Client: The target is the probable chaperone-like protein YdbL from Escherichia coli: LTLDEARTQGRVGETFYGYLVALKTDAETEKLVADINAERKASYQQLAKQNNVSVDDIAKLAGQKLVARAKPGEYVQGINGKWVRKF

The starting antibody Fv, numbered sequentially along each chain, is: VH: QVQLVQSGAEVKKPGSSVKVSCKASGGTLYKYEVSWVRQAPGQGLEYLGYIFAIHGVINYNEKFKGRVTITADKSTSTAYMELSSLRSEDTAVYYCARYDSGYDGSDPPSYVWGQGTMVTVSS VL: DVVMTQSPLSLPVTLGQPASISCRSSQSLDSIFGGYQLNWFQQRPGQSPRRLIYKVSNRASGVPDRFSGSGSGTDFTLKISRVEAEDVGVYYCMQDDILGQTFGQGTKLEIK

Folding the sequences together gives this model.
């Protein structure tokens, strides 16, 4: 299972906080989300250190960018915290 | 299809400010990443910053910290870039660009540039 | 800060012949946005830039199939299989990251 496949199939959603959420409870989806989020956390930690900012600030910037860049049919967290399917 | 139309050329004195506008035609800017990039005569492209107005996010290239301000007006579908304390080295064509990830169900990802605005700083 | 280095900076090519442009980053471009966020832009004389390639190897809408991109990690390449007169201009690679964008210096493609 790739991230692109999971996004297209509605199995995952992007949050404002820079981390992916599993929208399906099967083991394959949950493993993909855990693996991606571990990689993201490592990247945010590196960028935070390099730029002398908190990990949360980097993650929030990334999350806002990921939500804005999501493709039609993918799920994102709306400004009010609810899931929105992009059209 | 969306087109980005920028304000006209400007001639400025050192120490002054310039504000360049970028208006979307056939679309909007509010829901999209809008980047500002400049190009000095005979030189390459240099990133200034971006705005994601719908998310309230603005990011600036550290090189221009304190001198660049990027804003947007939802009602007019217009983004602005203001550069203060102008120097002769700021003479360049200033571009806006909109990245469309397909957020509102549009076609595949696109990256649309404005026509550019020449800013000349001379004493 | 990521530095993007292009080579060559000047590329004279005979019409109908292939062209190849290299772009190297100072750091790996692995990205949380999925794959490498490495773009190629073309700027024809007197015009605004336009995107040719996104995410290393994907052609943007309306870009001829003679343009192709490849690469990973720190090393990326734009190829033109057969150069045409309309391909004259400056080519830029650009990385796109959480904290902004960085362009290469540009490669000026000219017809001999």
């Amino acid at each position: 299972l790739t991230l692109d496949e999971a996004r297209t199939q509605g199995r995952v959603g992007e949050t404002f906080y820079g981390y992916l959420v599993a929208l399906k409870t099967d083991a394959e989806t949950e493993k993909l989300v855990a693996d991606i989020n571990a990689e993201r956390k490592a990247s945010y930690q590196q960028l935070a250190k390099q730029n002398n900012v908190s990990v949360d600030d980097i993650a929030k910037l990334a999350g806002q960018k990921l939500v804005a860049r999501a493709k039609p049919g993918e799920y994102v967290q709306g400004i009010n915290g609810k899931w929105v399917r992009k059209f | 299809q969306v087109q980005l139309v920028q304000s006209g050329a400007e001639v400025k004195k050192p120490g002054s400010s310039v504000k360049v506008s970028c208006k979307a035609s056939g679309g909007t800017l509010y829901k999209y990443e809008v980047s500002w990039v400049r190009q000095a005569p005979g030189q390459g492209l240099e990133y200034l910053g971006y705005i994601f107005a719908i998310h309230g996010v603005i990011n600036y290239n550290e090189k221009f910290k304190g001198r660049v301000t990027i804003t947007a007006d939802k009602s007019t579908s217009t983004a602005y870039m203001e550069l203060s304390s102008l120097r002769s080295e700021d003479t360049a064509v200033y571009y806006c660009a909109r990245y469309d990830s397909g957020y509102d169900g549009s076609d595949p990802p696109s990256y649309v540039w404005g026509q550019g605005t020449m800013v000349t700083v001379s004493s | 800060d990521v530095v993007m280095t292009q080579s060559p900076l000047s590329l004279p090519v005979t019409l109908g012949q292939p062209a190849s442009i290299s772009c190297r980053s100072s750091q790996s471009l692995d990205s949380i946005f999925g794959g490498y966020q490495l773009n190629w832009f073309q700027q024809r004389p007197g015009q605004s830039p336009r995107r040719l390639i996104y995410k290393v190897s994907n052609r943007a809408s309306g870009v001829p199939d003679r343009f192709s991109g490849s690469g990973s990690g720190t090393d990326f390449t734009l190829k033109i299989s057969r150069v045409e007169a309309e391909d004259v201009g400056v080519y830029y690679c650009m990385q796109d990251d959480i904290l902004g964008q960085t362009f290469g210096q540009g490669t000026k493609l000219e017809i001999k």

Consultant: Every structure and change in binding described here is a prediction, not a measurement.

Client: What happens with heavy-chain Phe52 to Ile in CDR-H2 and light-chain Ile32 to Val in CDR-L1?

Consultant: The variant scores below its parent, the starting design. Both mutations trim hydrophobic side chains, but neither antibody docks reliably, so contacts cannot explain the drop.

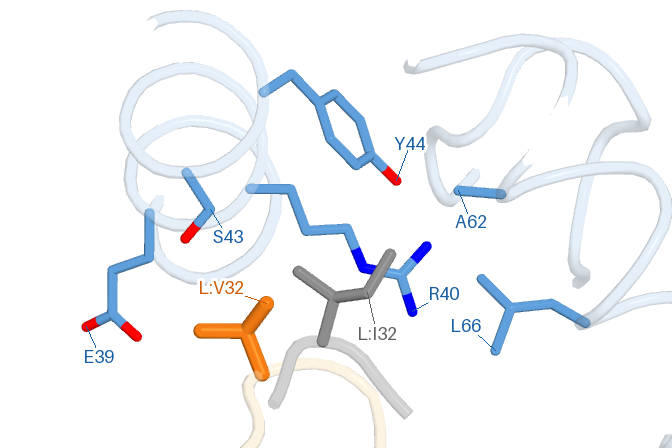
Light-chain Ile32 to Val, old side chain gray and new orange, with target residues including Arg40, Tyr44 and Leu66 in blue. The close-ups each come from a single predicted structure, whose polar contacts are dashed; some don't hold up in repeat predictions, and the text doesn't count them.

Client: And light-chain Asp30 to Asn and Ile32 to Val, with Ile98 to Val in CDR-L3?

Consultant: Predicted binding is weaker. A charge and two methylene groups are removed, with the binding geometry still unresolved.

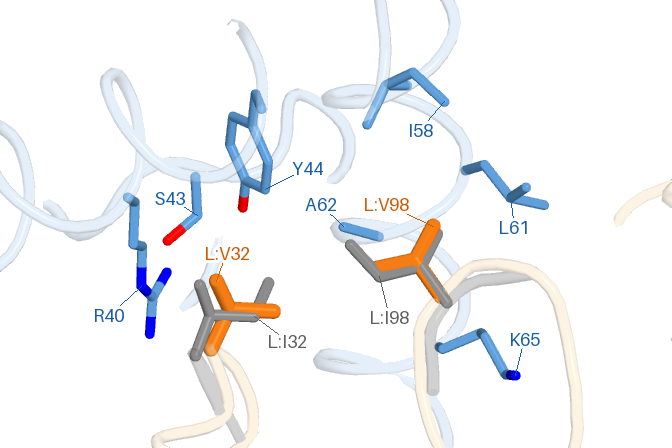
Light-chain Ile98 to Val and Ile32 to Val, with target Arg40, Tyr44 and Leu61.

Client: What about pairing heavy-chain Phe52 to Ile with light-chain Ile98 to Val?

Consultant: It scores about level with the parent, which stays. The smaller side chains leave the placement uncertain.

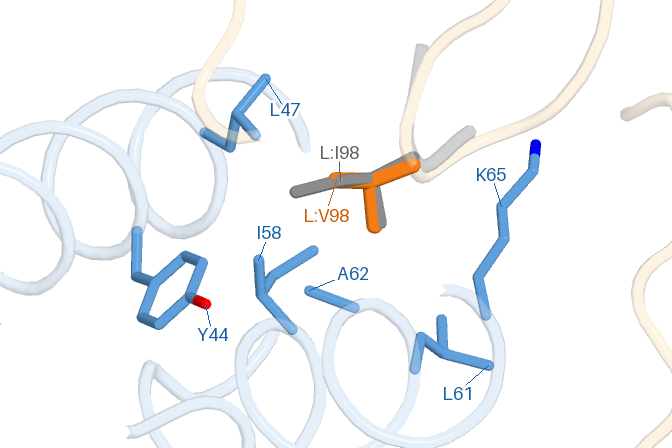
Light-chain Ile98 to Val, with target Leu47, Leu61 and Ala62.

Client: Heavy-chain Ile54 to Phe in CDR-H2 and Ser101 to Trp in CDR-H3, plus light-chain Leu99 to Ser in CDR-L3?

Consultant: That scores below the parent. The heavy chain gains aromatic bulk and the light chain loses a hydrophobic group, but no dependable model shows which matters.

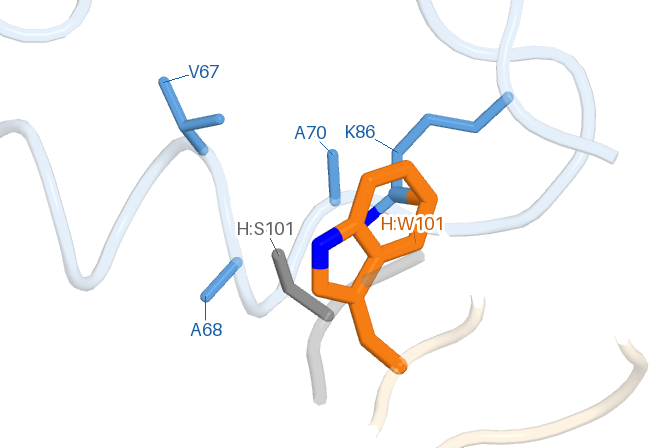
Heavy-chain Ser101 to Trp, the old binder overlaid on the new pose, with target Val67, Ala68 and Lys86.

Client: Heavy-chain Val57 to Asn in CDR-H2, with light-chain Ile32 to Tyr and Leu99 to Tyr?

Consultant: Predicted binding weakens. Three aliphatic side chains become more polar, again with no trustworthy interface to inspect.

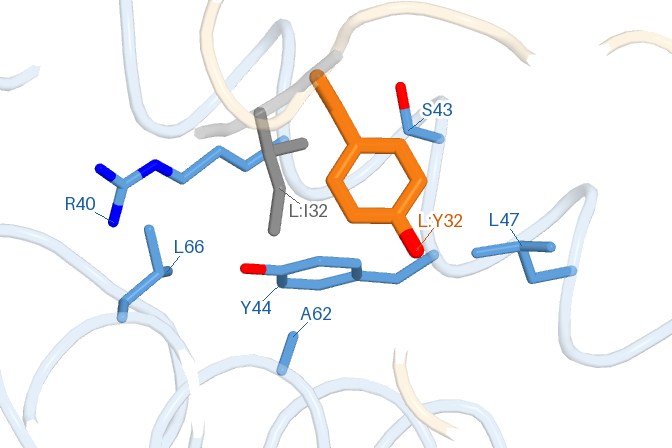
Light-chain Ile32 to Tyr, with target Ser43, Tyr44 and Leu66.

Client: How do heavy-chain Ser101 to Leu and Ser106 to Ile fare, both in CDR-H3?

Consultant: This variant scores above the start and becomes the parent. The antibody now settles into a defined pose, with heavy-chain Leu101 against target Arg69. Heavy-chain Ile106 makes no lasting contact, though it might shape the loop. Either mutation could be responsible.

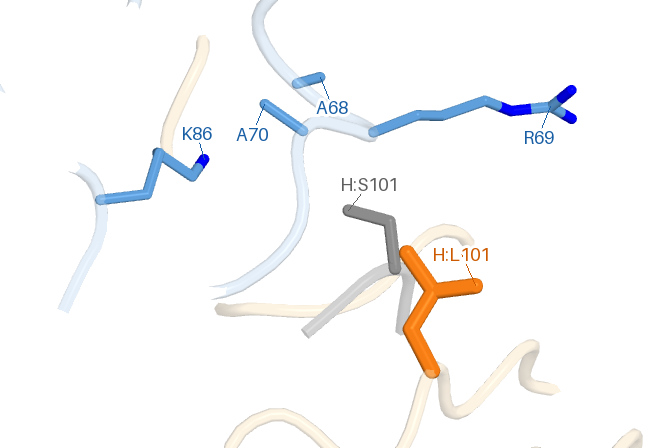
Heavy-chain Ser101 to Leu, with target Ala68, Arg69 and Ala70.

Client: On that parent, what do heavy-chain Phe52 to Ile and light-chain Ile32 to Val do?

Consultant: Predicted binding is essentially unchanged, so neither is kept. Heavy-chain Ile52 retains target Ala68 and adds Lys65. Light-chain Val32, like isoleucine, rests on target Ile36, Glu39 and Arg40, with a backbone hydrogen bond to the arginine. This pair hurt the starting design, so its effect seems to depend on context.

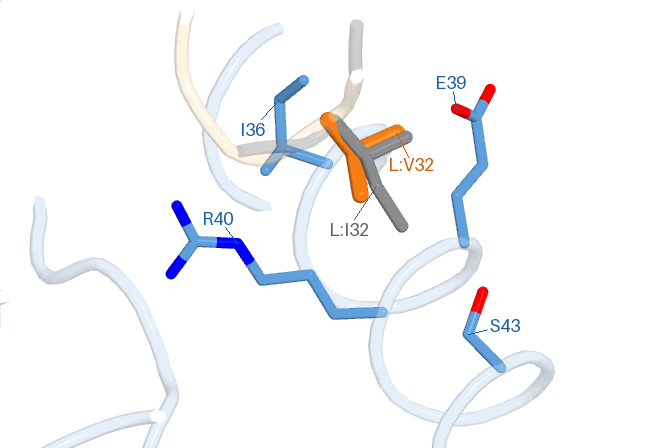
Light-chain Ile32 to Val, with target Ile36, Glu39 and Arg40.

Client: Heavy-chain His55 to Phe in CDR-H2 and Gly105 to Pro in CDR-H3, with light-chain Ile32 to Pro?

Consultant: It scores below the parent, and the docking becomes uncertain. Heavy-chain His55 lies against target Ala68 in the parent, while heavy-chain Gly105 has no persistent partner. Prolines restrict the backbone and may distort these loops.

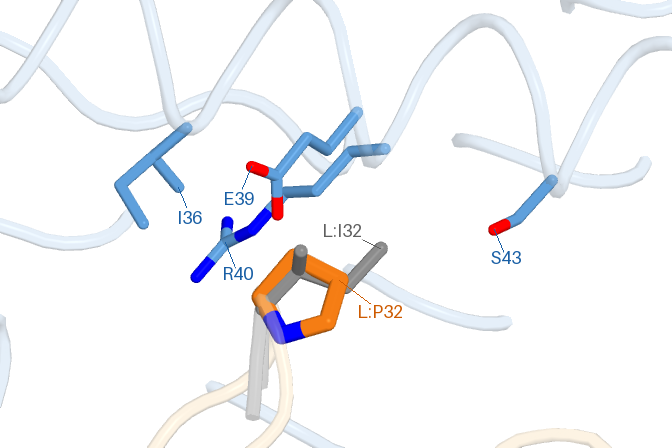
Light-chain Ile32 to Pro, with target Ile36, Glu39 and Arg40.

Client: Heavy-chain His55 to Asp, with light-chain Ser31 to Phe in CDR-L1 and Lys55 to Trp in CDR-L2?

Consultant: Predicted binding is far weaker. In the parent, light-chain Ser31 grazes target Leu3, and light-chain Lys55 sits near the similarly charged target Lys71. Any relief of that repulsion is apparently outweighed, perhaps by the added bulk or the new acid, but no reliable pose remains to tell.

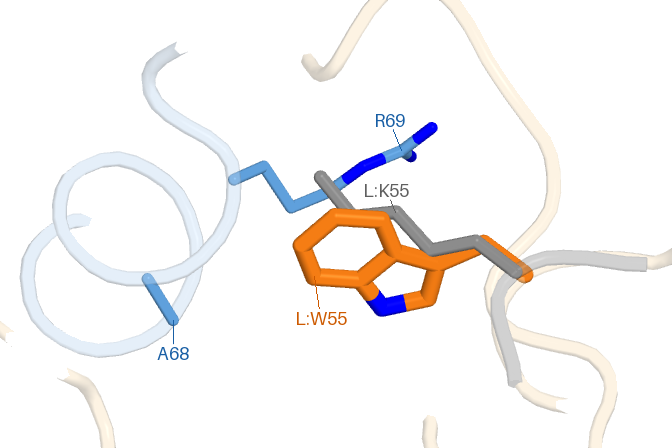
Light-chain Lys55 to Trp, the old binder overlaid on the new pose, with target Ala68 and Arg69.

Client: What about light-chain Gln37 to Glu in CDR-L1, with Asp97 to Glu and Leu99 to Ile in CDR-L3?

Consultant: The variant scores far below the parent and loses its defined placement. The original residues respectively brush target Arg69, form a backbone hydrogen bond with Lys65 and lean on Leu47. Even conservative swaps alter charge, reach and branching, which this patch may tolerate poorly.

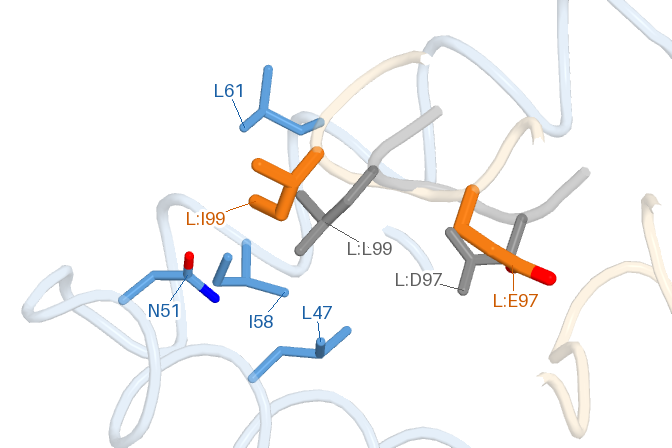
Light-chain Leu99 to Ile and Asp97 to Glu, with target Leu47, Asn51 and Ile58.

Client: Heavy-chain Leu101 to Ser and Tyr103 to Ser in CDR-H3, plus light-chain Ile98 to Val?

Consultant: It roughly ties with the parent, which is retained. Heavy-chain Ser101 gives up packing against target Arg69 but hydrogen-bonds to the Ala68 backbone, as the tyrosine did. Heavy-chain Ser103 leaves target Pro72 for Lys86, and light-chain Val98 adds target Lys65 and Leu66 to its Ala62 contact. Gains and losses plausibly cancel.

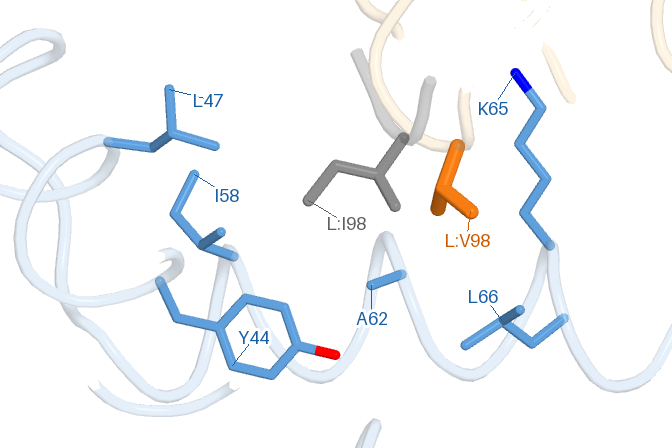
Light-chain Ile98 to Val, with target Ala62, Lys65 and Leu66.

Client: Heavy-chain His55 to Phe with light-chain Ile32 to Pro and Ile98 to Val?

Consultant: Predicted binding is probably weaker. Light-chain Pro32 preserves the old contacts and Val98 gains some, but the antibody shifts. Heavy-chain Phe55 trades target Ala68 for Leu61 and Gln64, and heavy-chain Glu33 loses its salt bridge to target Arg69, which may cost more than the new packing returns.

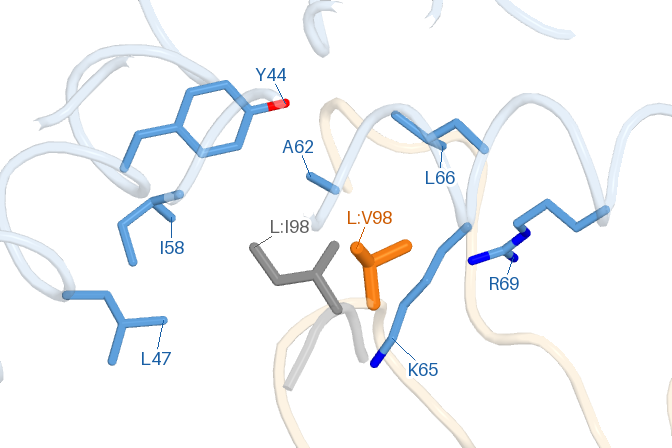
Light-chain Ile98 to Val, with target Ala62, Lys65, Leu66 and Arg69.

Client: And heavy-chain Tyr50 to Asp in CDR-H2, with His55 to Ile and Leu101 to Glu?

Consultant: That scores below the parent, with no convincing docking. The replaced residues lie against target Lys65, Ala68 and Arg69, respectively. Acids look complementary to this basic patch, but burying them is costly without well-aligned salt bridges, which is one possible explanation.

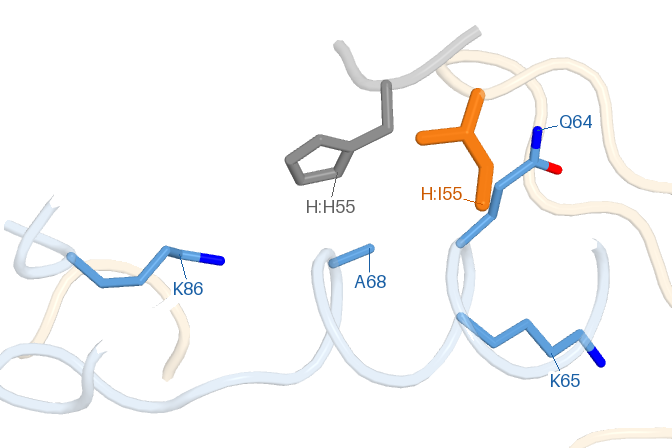
Heavy-chain His55 to Ile, with target Gln64, Lys65 and Ala68.

Client: Light-chain Ile32 to Pro and Gly34 to Ser, both in CDR-L1?

Consultant: Predicted binding is much weaker, and the pose is no longer clear. The parent's glycine only skims target Leu3, Asp4 and Arg7. Adding proline while removing glycine may deny the loop a conformation it needs.

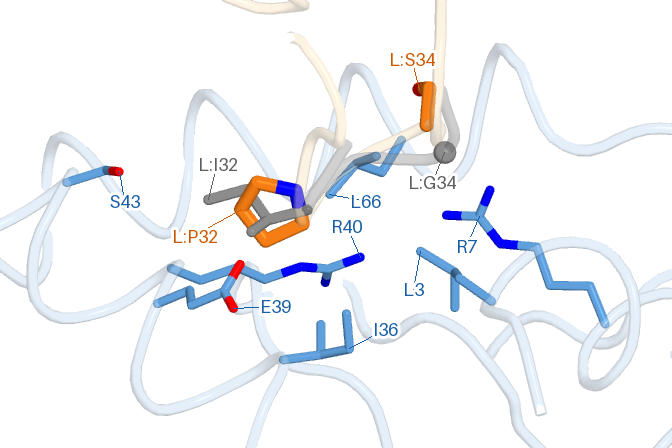
Light-chain Ile32 to Pro and Gly34 to Ser, with target Leu3, Arg7 and Arg40.

Client: Heavy-chain Phe52 to Ile and Leu101 to Ser, with light-chain Gln101 to Leu in CDR-L3?

Consultant: This scores above the parent and replaces it. Heavy-chain Ile52 meets target Gln64 and Lys65 as well as Ala68, and heavy-chain Ser101 stays against target Arg69 while hydrogen-bonding to its backbone. Light-chain position 101 has no regular target contact before or after.

The antibody also repositions: heavy-chain His55 gains target Phe16 and a hydrogen bond to the Gln64 backbone, while light-chain Ile32 loses its bond to target Arg40. Smaller side chains may let the heavy chain fit this helix better, though no single mutation can take the credit.

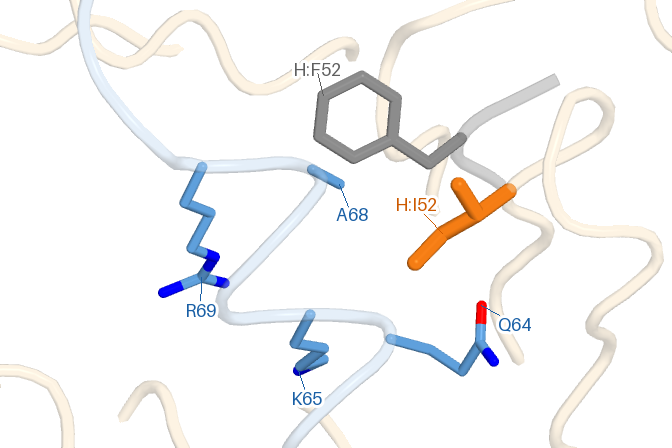
Heavy-chain Phe52 to Ile, with target Gln64, Lys65 and Ala68.

Client: Heavy-chain Val57 to Ala, with light-chain Asp30 to Asn and Ile98 to Val?

Consultant: Predicted binding is stronger, and all three carry forward. Heavy-chain Ala57 still touches target Gln64, and light-chain Asn30 newly brushes target Ser43 and Leu47. Light-chain Val98 keeps target Leu47, Leu61 and Ala62 but releases Tyr44 and Ile58. Nearby, heavy-chain Asn59 gains target Leu61, and light-chain Leu99 exchanges target Leu47 for Asn51. Trimming may help the neighbours settle, but the contacts offer no clear cause.

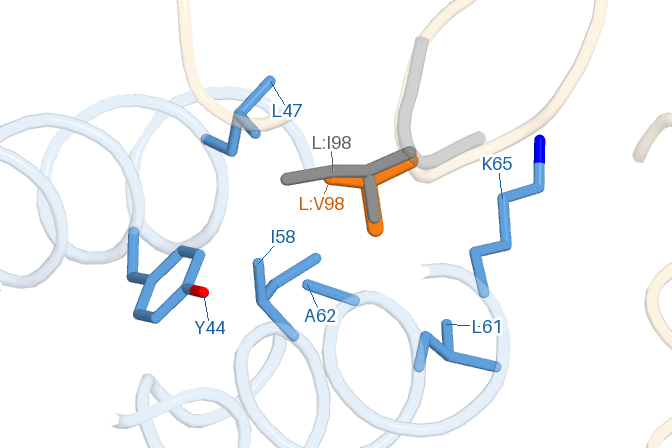
Light-chain Ile98 to Val, with target Leu47, Leu61 and Ala62.

Client: Heavy-chain Asn59 to Ile in CDR-H2 and Asp104 to Glu in CDR-H3, with light-chain Gln37 to Glu?

Consultant: It scores below the new parent. Heavy-chain Asp104 forms a salt bridge with target Lys71, whereas the longer glutamate merely grazes target Thr8 and Pro72. Heavy-chain Ile59 keeps target Leu61, and light-chain Glu37 loses a faint contact with target Arg69. The missing bridge is a plausible contributor.

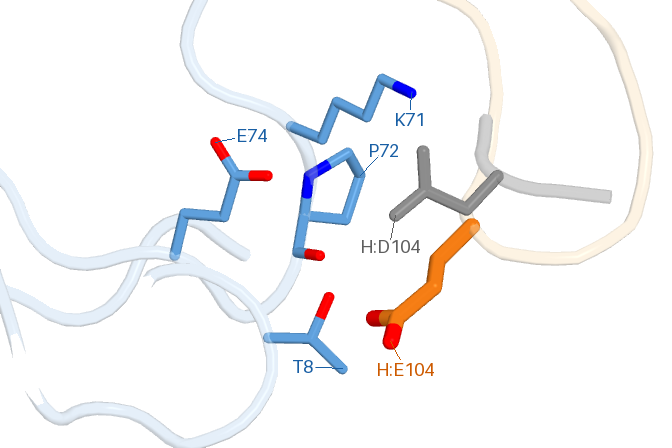
Heavy-chain Asp104 to Glu, with target Thr8, Lys71, Pro72 and Glu74.

Client: Heavy-chain His55 to Phe and Tyr103 to Ser?

Consultant: Predicted binding is weaker. Phenylalanine still covers target Phe16, Gln64 and Val67, but loses Ala68 and cannot supply histidine's hydrogen bond to the Gln64 backbone. Serine scarcely reaches target Pro72, where the tyrosine rests. New hydrogen bonds elsewhere in CDR-H3 apparently do not compensate.

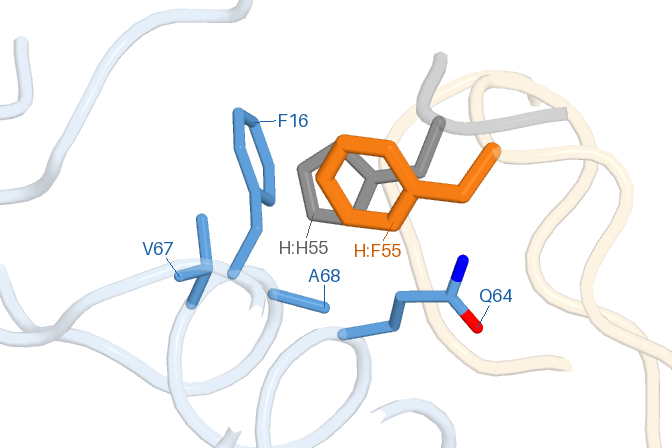
Heavy-chain His55 to Phe, with target Phe16, Gln64, Val67 and Ala68.

Client: Which design comes out best overall?

Consultant: The one carrying heavy-chain Phe52 to Ile, Val57 to Ala and Ser106 to Ile, with light-chain Asp30 to Asn, Ile98 to Val and Gln101 to Leu. It scores far above the start, and its interface is modelled with moderate confidence.

Its sequence is: VH: QVQLVQSGAEVKKPGSSVKVSCKASGGTLYKYEVSWVRQAPGQGLEYLGYIIAIHGAINYNEKFKGRVTITADKSTSTAYMELSSLRSEDTAVYYCARYDSGYDGIDPPSYVWGQGTMVTVSS VL: DVVMTQSPLSLPVTLGQPASISCRSSQSLNSIFGGYQLNWFQQRPGQSPRRLIYKVSNRASGVPDRFSGSGSGTDFTLKISRVEAEDVGVYYCMQDDVLGLTFGQGTKLEIK

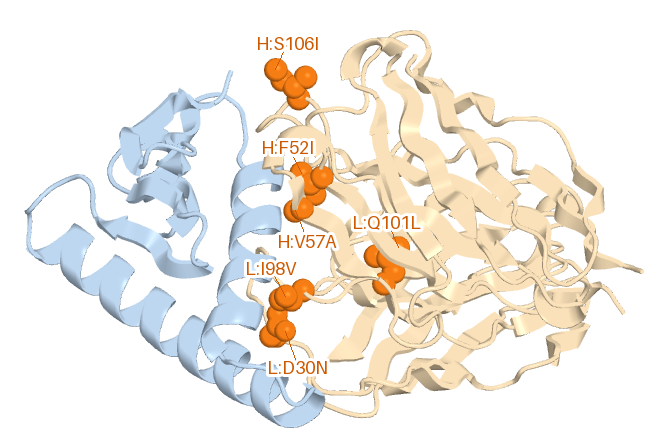
The whole final complex, target pale blue and binder pale orange, with side chains that differ from the start as orange spheres.

Client: So what does YdbL want from a binder?

Consultant: The predictions favor well-placed acids and close packing around target Lys65 and Arg69. Heavy-chain Glu33 and light-chain Asp96 form salt bridges with both, flanked by heavy-chain Tyr50, Tyr99 and Ser101. Along that helix, the heavy chain does well with aliphatic Ile52, small Ala57 and a ring that can hydrogen-bond, His55. Beyond it, aromatic heavy-chain Tyr103 and short, acidic Asp104 suit target Pro72 and Lys71.

The light chain supplies hydrophobic side chains: Ile32 and Phe33 around target Leu66, and Val98 and Leu99 over the target's Leu47, Ile58 and Leu61 patch.

The predictions disfavor combinations that put proline at light-chain position 32, replace heavy-chain His55, lengthen the interface aspartates, or add further acids or bulky aromatics. Since these mutations come in groups, each preference is tentative on its own.